Researcher: The target is an Lrp/AsnC family transcriptional regulator from Paracoccus.

Target sequence: MRPVFVQFRCTPGKTYEVADAIYDREVVSELYSTSGEYDLLAKVYVPEDQDVGHYLSERLFDIPDISRTLTTMTFRAF

Starting antibody Fv: VH: EVQLVESGGGLVQPGGSLRLSCAASEITISDYNMRWVRQAPGKGLEWVSDIHVLGKIRYADSVKGRFSISRDNSKNTMYLQMSDLRAEDTAVYYCARALLSEPLGSDVWGQGTTVTVSS VL: DIQMTQSPASLSASVGDRVTISCQASQDIRGFLNWYQHKPGRAPKLLIFDYRTLHTGVPSRFSGSGSGTHFTLTISSLQPEDIATYYCLQTYRKPITFGGGTKVEIK

Modelled complex:
């Protein structure tokens, strides 16, 4: 099972509420606040038999106050 | 391997208090949402309380105001302080990590500790 | 609160039988539904999350399906080690709530 990394841009002032809602979905193994264009970085292990985009959309992207996401696929761990 | 071990159960009179502990190994409990789930004799599973990574705490209505969840990160241990105990609080109490998908044992529960409330 | 109703409360089946357990939510839970196996003297074990996703290490004879308010757990060929009580859990709304359980026995 490979990790997928998801960055979230949040509505100003809502980052902690979004982070808490992300944790409530119980599929994020690590979550960090970040600087720059995005506010949060999540490490997500997607089940191997699932379409990554569909899985993330159903599980995470319906959370209120997410204005943008960027998903980074991984291929090999070193 | 990741393990959770509950302790602190026992026999207590109605109105009494107990503190349950949930000690973790091979994970840092402050990195995860954690929860208590109980099972009364002959009954199904019942959610009791959550403590979130960011500190948000929730309780089932049946225990709200009487139970207090906390964690001590220096001891890598979660607690459930139970006060004003009642007969209906008699149950096996499990602690669990609230995580569904992770390759290193996402479904982690303790073995349970038994609380008996009787006169 | 969202109530979860499981049926049947108990069942008996033979080794090799197809077993189906139902779970009904009082409101739309959008597939935020997990299935747990619980054997006496052991911790509950996650079988399925997101109503249909098999948890790592769970045998392929277990499957989940459903939508909205009605969900099923199926064991395609019952094995002796599958004797347990099975619970559904919704995690869509707080408080999270379990079904009443279905006890599965071998004839």
């Amino acid at each position: 099972m490979r990790p997928v990394f998801v960055q979230f841009r949040c509505t100003p002032g809502k980052t902690y509420e979004v982070a808490d809602a992300i944790y409530d979905r119980e599929v994020v193994s690590e979550l960090y606040s970040t600087s720059g264009e995005y506010d949060l970085l999540a490490k997500v292990y997607v089940p191997e038999d699932q379409d990554v985009g569909h899985y993330l959309s159903e599980r995470l992207f319906d959370i209120p106050d997410i204005s943008r996401t960027l998903t980074t696929m991984t291929f090999r761990a070193f | 391997e990741v393990q959770l071990v509950e302790s602190g159960g026992g026999l207590v009179q109605p109105g009494g208090s107990l503190r349950l502990s949930c000690a973790a190994s091979e994970i840092t409990i402050s990195d995860y949402n954690m929860r208590w789930v109980r099972q009364a004799p002959g009954k199904g599973l019942e959610w009791v309380s959550d403590i979130h990574v960011l500190g948000k705490i929730r309780y089932a209505d049946s225990v709200k105001g009487r139970f207090s969840i906390s964690r001590d990160n220096s001891k890598n241990t979660m607690y459930l302080q139970m006060s004003d105990l009642r007969a209906e609080d008699t149950a096996v109490y499990y602690c669990a990590r609230a995580l569904l998908s992770e390759p290193l044992g996402s479904d982690v529960w303790g073995q349970g500790t038994t609380v008996t409330v009787s006169s | 609160d969202i109530q979860m109703t499981q049926s049947p409360a108990s069942l008996s089946a033979s080794v090799g039988d197809r077993v189906t357990i139902s779970c009904q939510a009082s409101q739309d839970i959008r597939g935020f539904l997990n299935w747990y196996q619980h054997k006496p003297g052991r911790a509950p074990k996650l079988l399925i999350f997101d109503y249909r996703t098999l948890h790592t290490g769970v045998p392929s004879r277990f499957s989940g399906s459903g939508s909205g308010t009605h969900f099923t757990l199926t064991i395609s060929s019952l094995q002796p080690e599958d004797i347990a009580t099975y619970y559904c859990l919704q995690t869509y709304r707080k408080p999270i709530t379990f079904g009443g359980g279905t006890k599965v026995e071998i004839k």

Modeller: All structures and binding effects here are a prediction model's estimates, presumably reasonable but not measured.

Researcher: Numbering each chain sequentially, the first step changes HC R to P at position 35, L to Y at 54, A to H at 98 and L to S at 100. R35, A98 and L100 contact target E26, while L54 rests against target A19, D20 and Y23.

Modeller: The variant is predicted to bind worse, with no reliable placement. Disturbing the contacts around target E26 may be responsible.

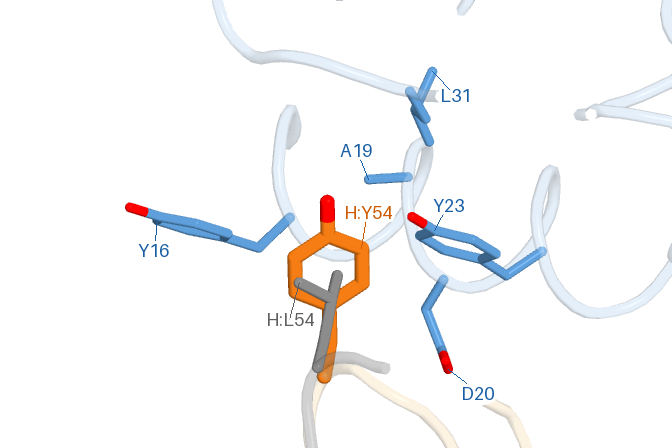
HC L to Y at position 54 near target A19, D20 and Y23, with the old side chain gray, the new orange and the target blue. Throughout, dashed lines are the polar contacts of just the one model drawn; the text goes by what most predictions agree on, which may be fewer bonds.

Researcher: What about HC R to Q at position 58 and E to D at 102? R58 forms a salt bridge with target D24, and E102 lies against target S29 and Y45.

Modeller: Together they are predicted to weaken binding greatly. The pose is uncertain, and neither change can be blamed individually.

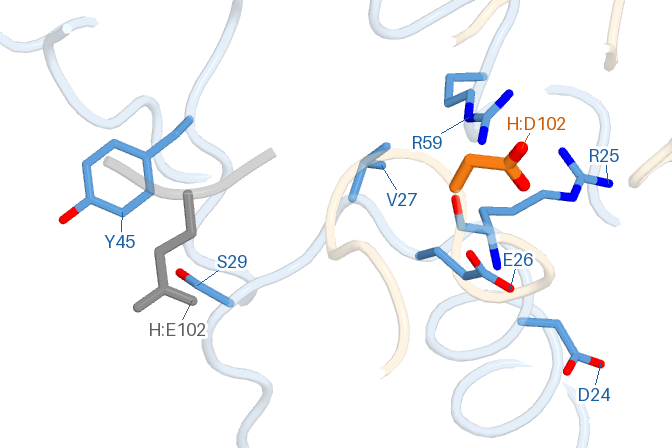
HC E to D at position 102, overlaid on the earlier pose near target S29 and Y45.

Researcher: And HC L to W at position 99, where leucine touches target V27?

Modeller: Predicted binding is about the same, so the start remains the running best. Tryptophan reaches target Y23, E26, V28 and S29 and hydrogen-bonds to V28's backbone. Losses elsewhere, including LC K94's salt bridge with target D24, may offset that.

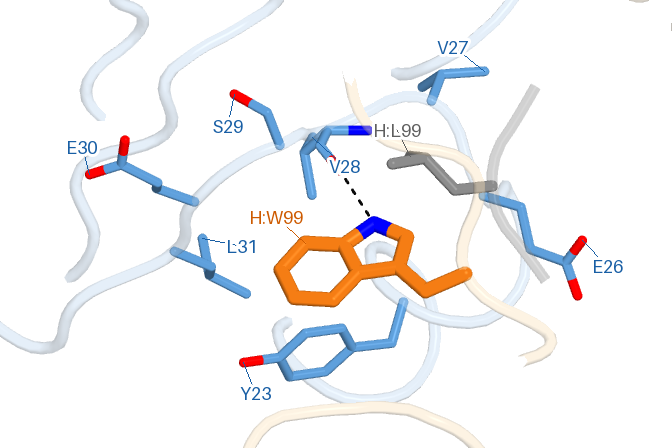
HC L to W at position 99 beside target Y23, E26, V28 and S29.

Researcher: Next come HC R to K at position 35 and LC F to Y at 32. R35 pairs with target E26, and F32 lies against target R25 and R59.

Modeller: By the model, this is far less likely to bind, and no dependable pose emerges. Lysine may not reproduce arginine's geometry, or tyrosine's hydroxyl may fit poorly.

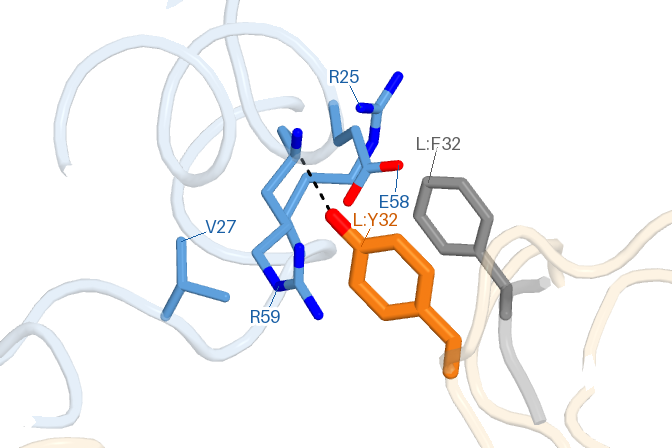
LC F to Y at position 32 near target R25 and R59.

Researcher: Take HC V to P at position 53, L to E at 54 and A to L at 98, plus LC R to W at 30. The old residues contact target Y23, the A19–Y23 stretch, E26 and D62, respectively.

Modeller: Binding is predicted to be much worse, without a trustworthy pose. Glutamate near target D20 could be repelled, and tryptophan cannot keep the salt bridge to target D62.

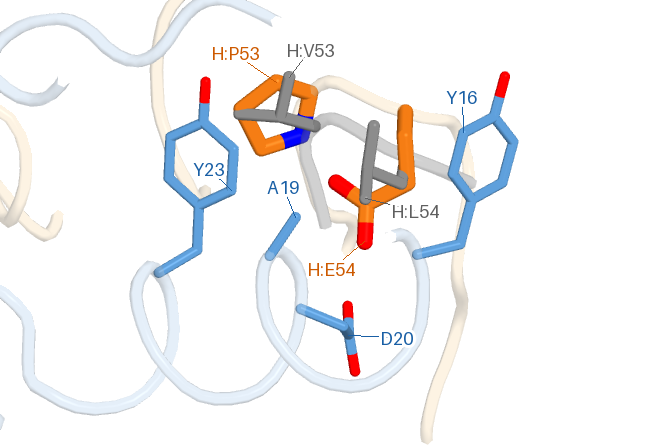
HC V to P at position 53 and L to E at 54, overlaid on the earlier pose near target D20 and Y23.

Researcher: What of HC V to M at position 53 alone, again against target Y23?

Modeller: Predicted binding is essentially unchanged, and the start is kept. Methionine touches the same ring, apparently an equivalent nonpolar contact.

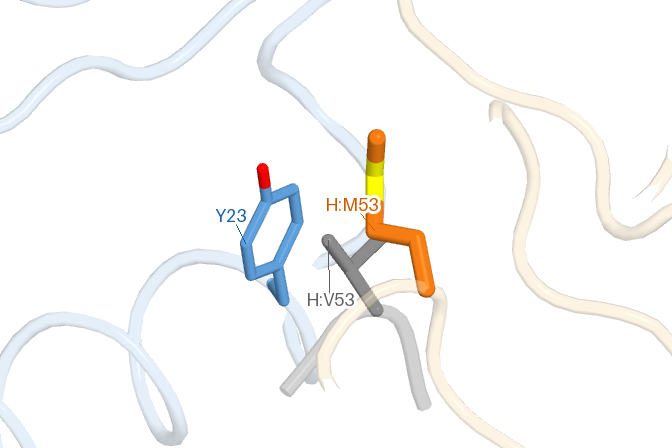
HC V to M at position 53 beside target Y23.

Researcher: Now HC L to K at position 100. Leucine leans on target E26, and their backbones share a hydrogen bond.

Modeller: This is predicted to bind better and becomes the running best. Lysine lies against target S29, while HC S101 gains contacts with target V28 and S29, including a backbone hydrogen bond to V28. The benefit may come from how the loop settles, since lysine shows no salt bridge.

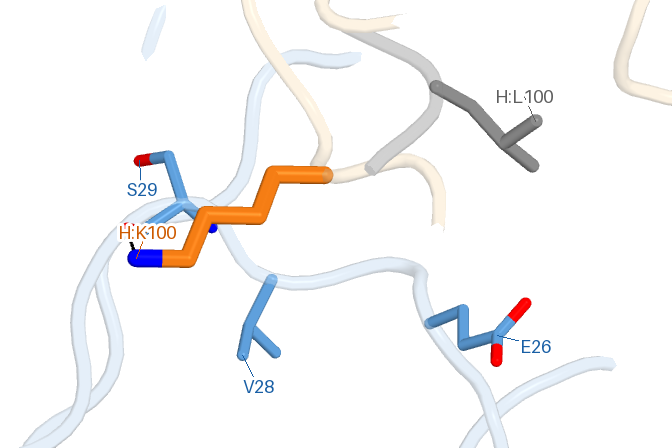
HC L to K at position 100 near target E26, V28 and S29, with the old binder overlaid on the new pose.

Researcher: Then HC A to I at position 98 and S to D at 101? A98 touches target E26. S101 nestles against target V27, V28 and S29, hydrogen-bonding to them and to the backbone of target Y45.

Modeller: The pair is predicted to weaken binding. Isoleucine still touches target E26, but aspartate only rests against target Y45. Losing serine's hydrogen bonds is a plausible cause.

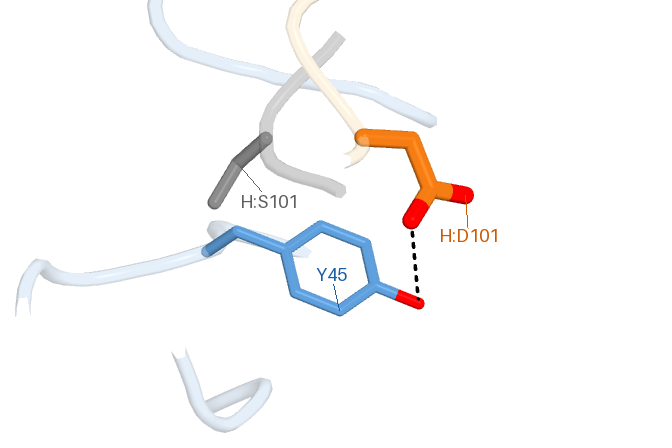
HC S to D at position 101 near target Y45, with the old binder overlaid on the new pose.

Researcher: Consider HC R to A at position 35, with LC R to G at 30, D to L at 50 and T to E at 91. The first three form salt bridges with target E26, D62 and R59, respectively. T91 grazes target D24 and E26.

Modeller: The model finds this much less likely to bind and cannot place it reliably. It probably suffers from removing complementary charges while adding an acid near acidic target residues.

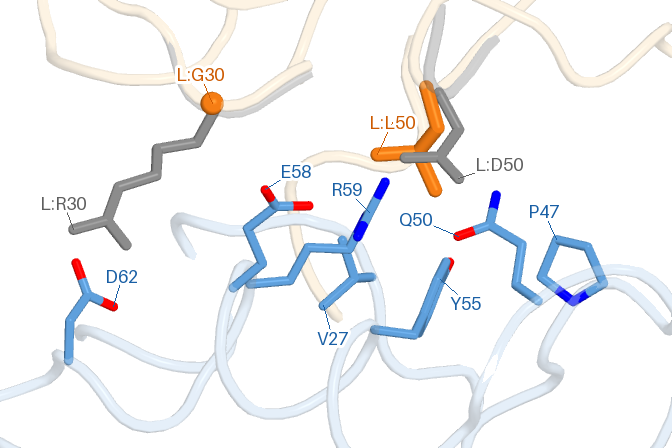
LC R to G at position 30 and D to L at 50, overlaid on the earlier pose near target E58, R59 and D62.

Researcher: What about HC S to D at position 101 by itself, at that hydrogen-bonded site along target V27 to S29 and Y45?

Modeller: It is predicted to bind worse. Aspartate merely brushes target S29, and the hydrogen bonds disappear. A small neutral hydroxyl seems to suit this stretch of backbone better than a carboxylate.

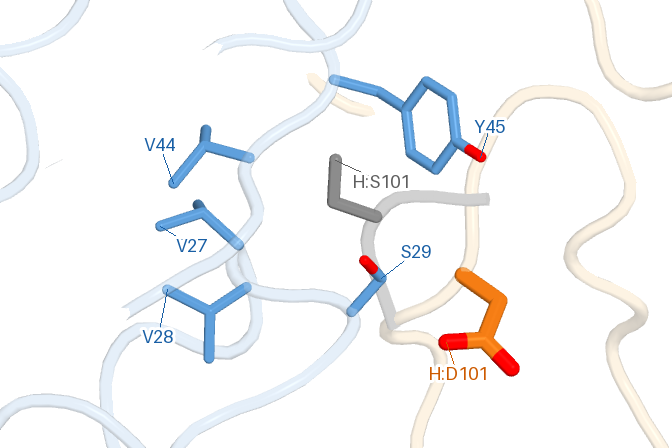
HC S to D at position 101 near target V27, V28, S29 and Y45.

Researcher: Next are HC R to S at position 58 and LC D to N at 50, Y to K at 51 and R to K at 52. R58, D50 and R52 pair with target D24, R59 and D49, respectively, while Y51 skims target R59.

Modeller: Predicted binding is far worse, and the pose is unresolved. Neutralizing LC D50 while adding lysine near target R59 may spoil the charge match.

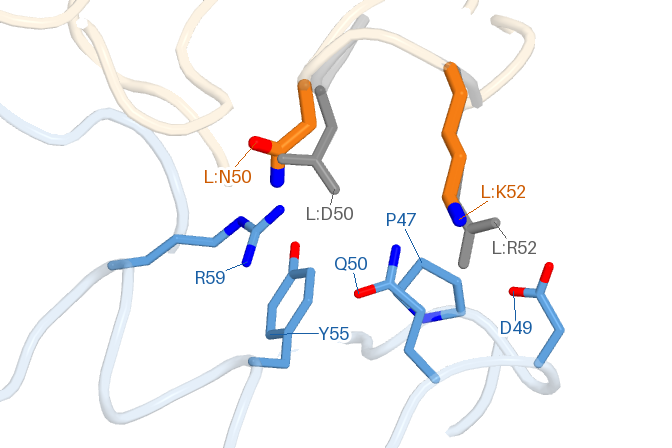
LC D to N at position 50 and R to K at 52, overlaid on the earlier pose near target D49 and R59.

Researcher: And HC H to L at position 52, V to P at 53 and L to Y at 104, with LC G to A at 31? H52 hydrogen-bonds to target D20 and D24, and V53 touches target Y23. The others make no consistent contact.

Modeller: These are predicted to strengthen binding, giving a new running best. HC L52 rests against target D20, and P53 against target Y23. HC Y104 has no lasting contact, and LC A31 grazes target E58 and R59. Proline might steady the loop, but the contacts don't explain the gain.

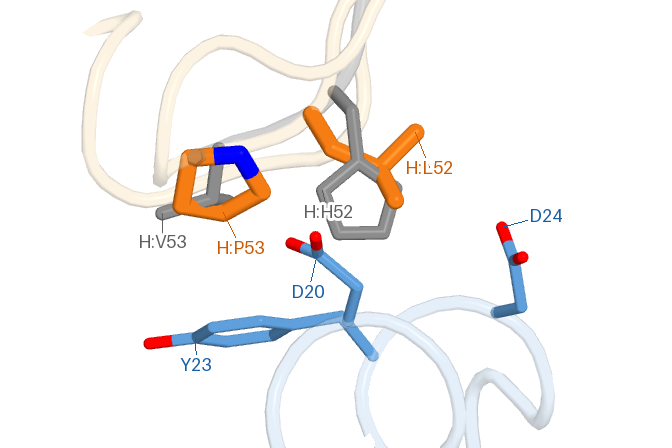
HC H to L at position 52 and V to P at 53 beside target D20, Y23 and D24.

Researcher: Now HC L to P at position 54, K to F at 56 and P to I at 103, plus LC R to Y at 30. L54 skims the helix around target D20, which K56 touches. P103 rests on target Y45, and R30 contacts target E58 and D62.

Modeller: This is predicted to bind far worse. HC P54 meets target Y23 and F56 meets target Y16 and D20, but I103 has no stable contact. LC Y30 retains target E58 without the D62 salt bridge. Those losses may outweigh the added packing.

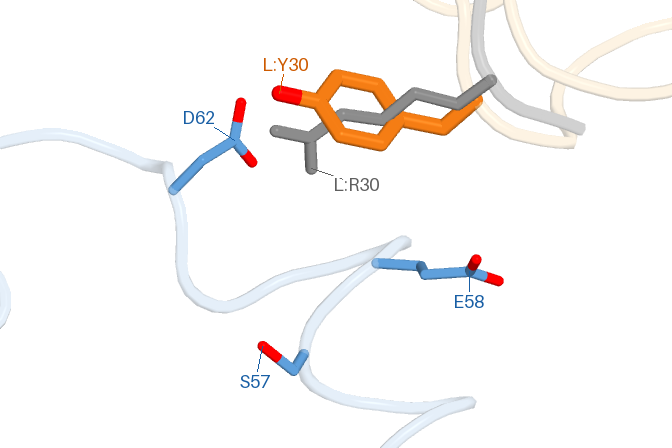
LC R to Y at position 30 near target S57, E58 and D62.

Researcher: What about HC R to H at position 58 and LC I to V at 29? R58 pairs with target D24, and I29 has no regular contact.

Modeller: By the model, this is more likely to bind, and it becomes the running best. Histidine only brushes target D24, and valine makes no steady contact. HC L52 gains target Y23 and LC Y92 gains target R25, which may help. The HC R58 salt bridge appears dispensable here, so its loss may not explain the earlier setbacks.

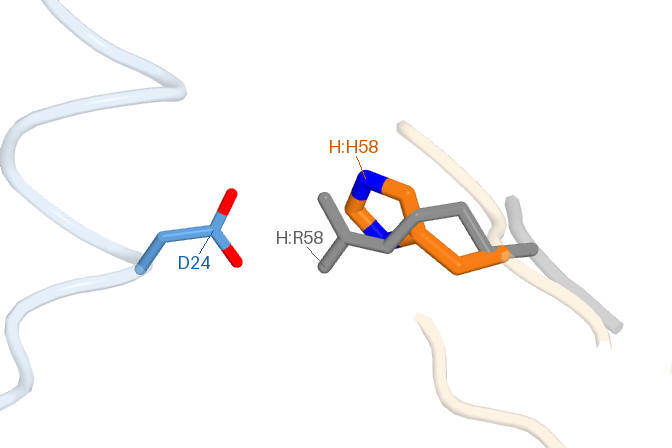
HC R to H at position 58 beside target D24.

Researcher: Take HC L to F at position 99, with LC R to H at 30, D to S at 50 and K to R at 94. L99 grazes target E26. The others form salt bridges with target D62, R59 and D24, respectively.

Modeller: The combination is predicted to weaken binding. HC F99 still just grazes target E26, and LC R94 bridges target D24 and E26. However, LC H30 loses steady contact and S50 only hydrogen-bonds to target R59. The lost charge pairs probably cost more than the new one adds.

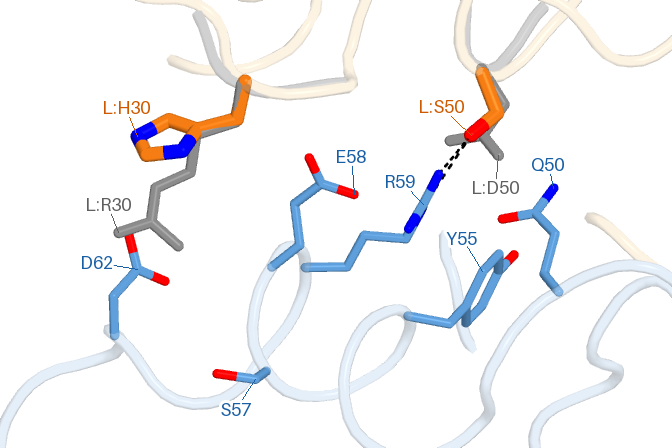
LC R to H at position 30 and D to S at 50 near target E58, R59 and D62.

Researcher: Which design is best overall?

Modeller: The one carrying HC L52, P53, H58, K100 and Y104 with LC V29 and A31. It is predicted to bind far better than the start, with a confidently modelled interface.

Final sequence: VH: EVQLVESGGGLVQPGGSLRLSCAASEITISDYNMRWVRQAPGKGLEWVSDILPLGKIHYADSVKGRFSISRDNSKNTMYLQMSDLRAEDTAVYYCARALKSEPYGSDVWGQGTTVTVSS VL: DIQMTQSPASLSASVGDRVTISCQASQDVRAFLNWYQHKPGRAPKLLIFDYRTLHTGVPSRFSGSGSGTHFTLTISSLQPEDIATYYCLQTYRKPITFGGGTKVEIK

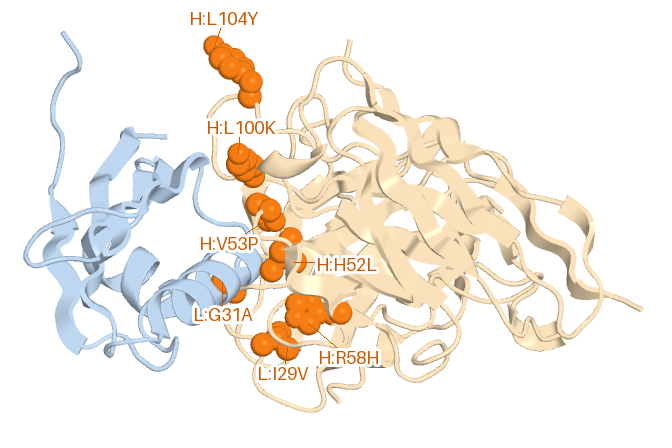
The final complex, with the target pale blue, the binder pale orange and the changed side chains as orange spheres.

Researcher: What does this target want from a binder?

Modeller: The predictions favor complementary charges: HC R35 for target E26, and LC R30, D50, R52 and K94 for target D62, R59, D49 and D24, respectively. They also favor nonpolar side chains at HC 52 to 54 against target Y23, HC P103 against target Y45, and LC F32 against target R25 and R59. Along target V27 to S29, they prefer lysine at HC 100 and a small, hydrogen-bonding serine at HC 101.

Extra bulk at HC 53 or 99 brings no predicted gain. Avoid aspartate at HC 101, and be wary of replacing HC R35, LC R30 or LC D50. Every variant that does so is predicted to bind worse, though each carries other changes too.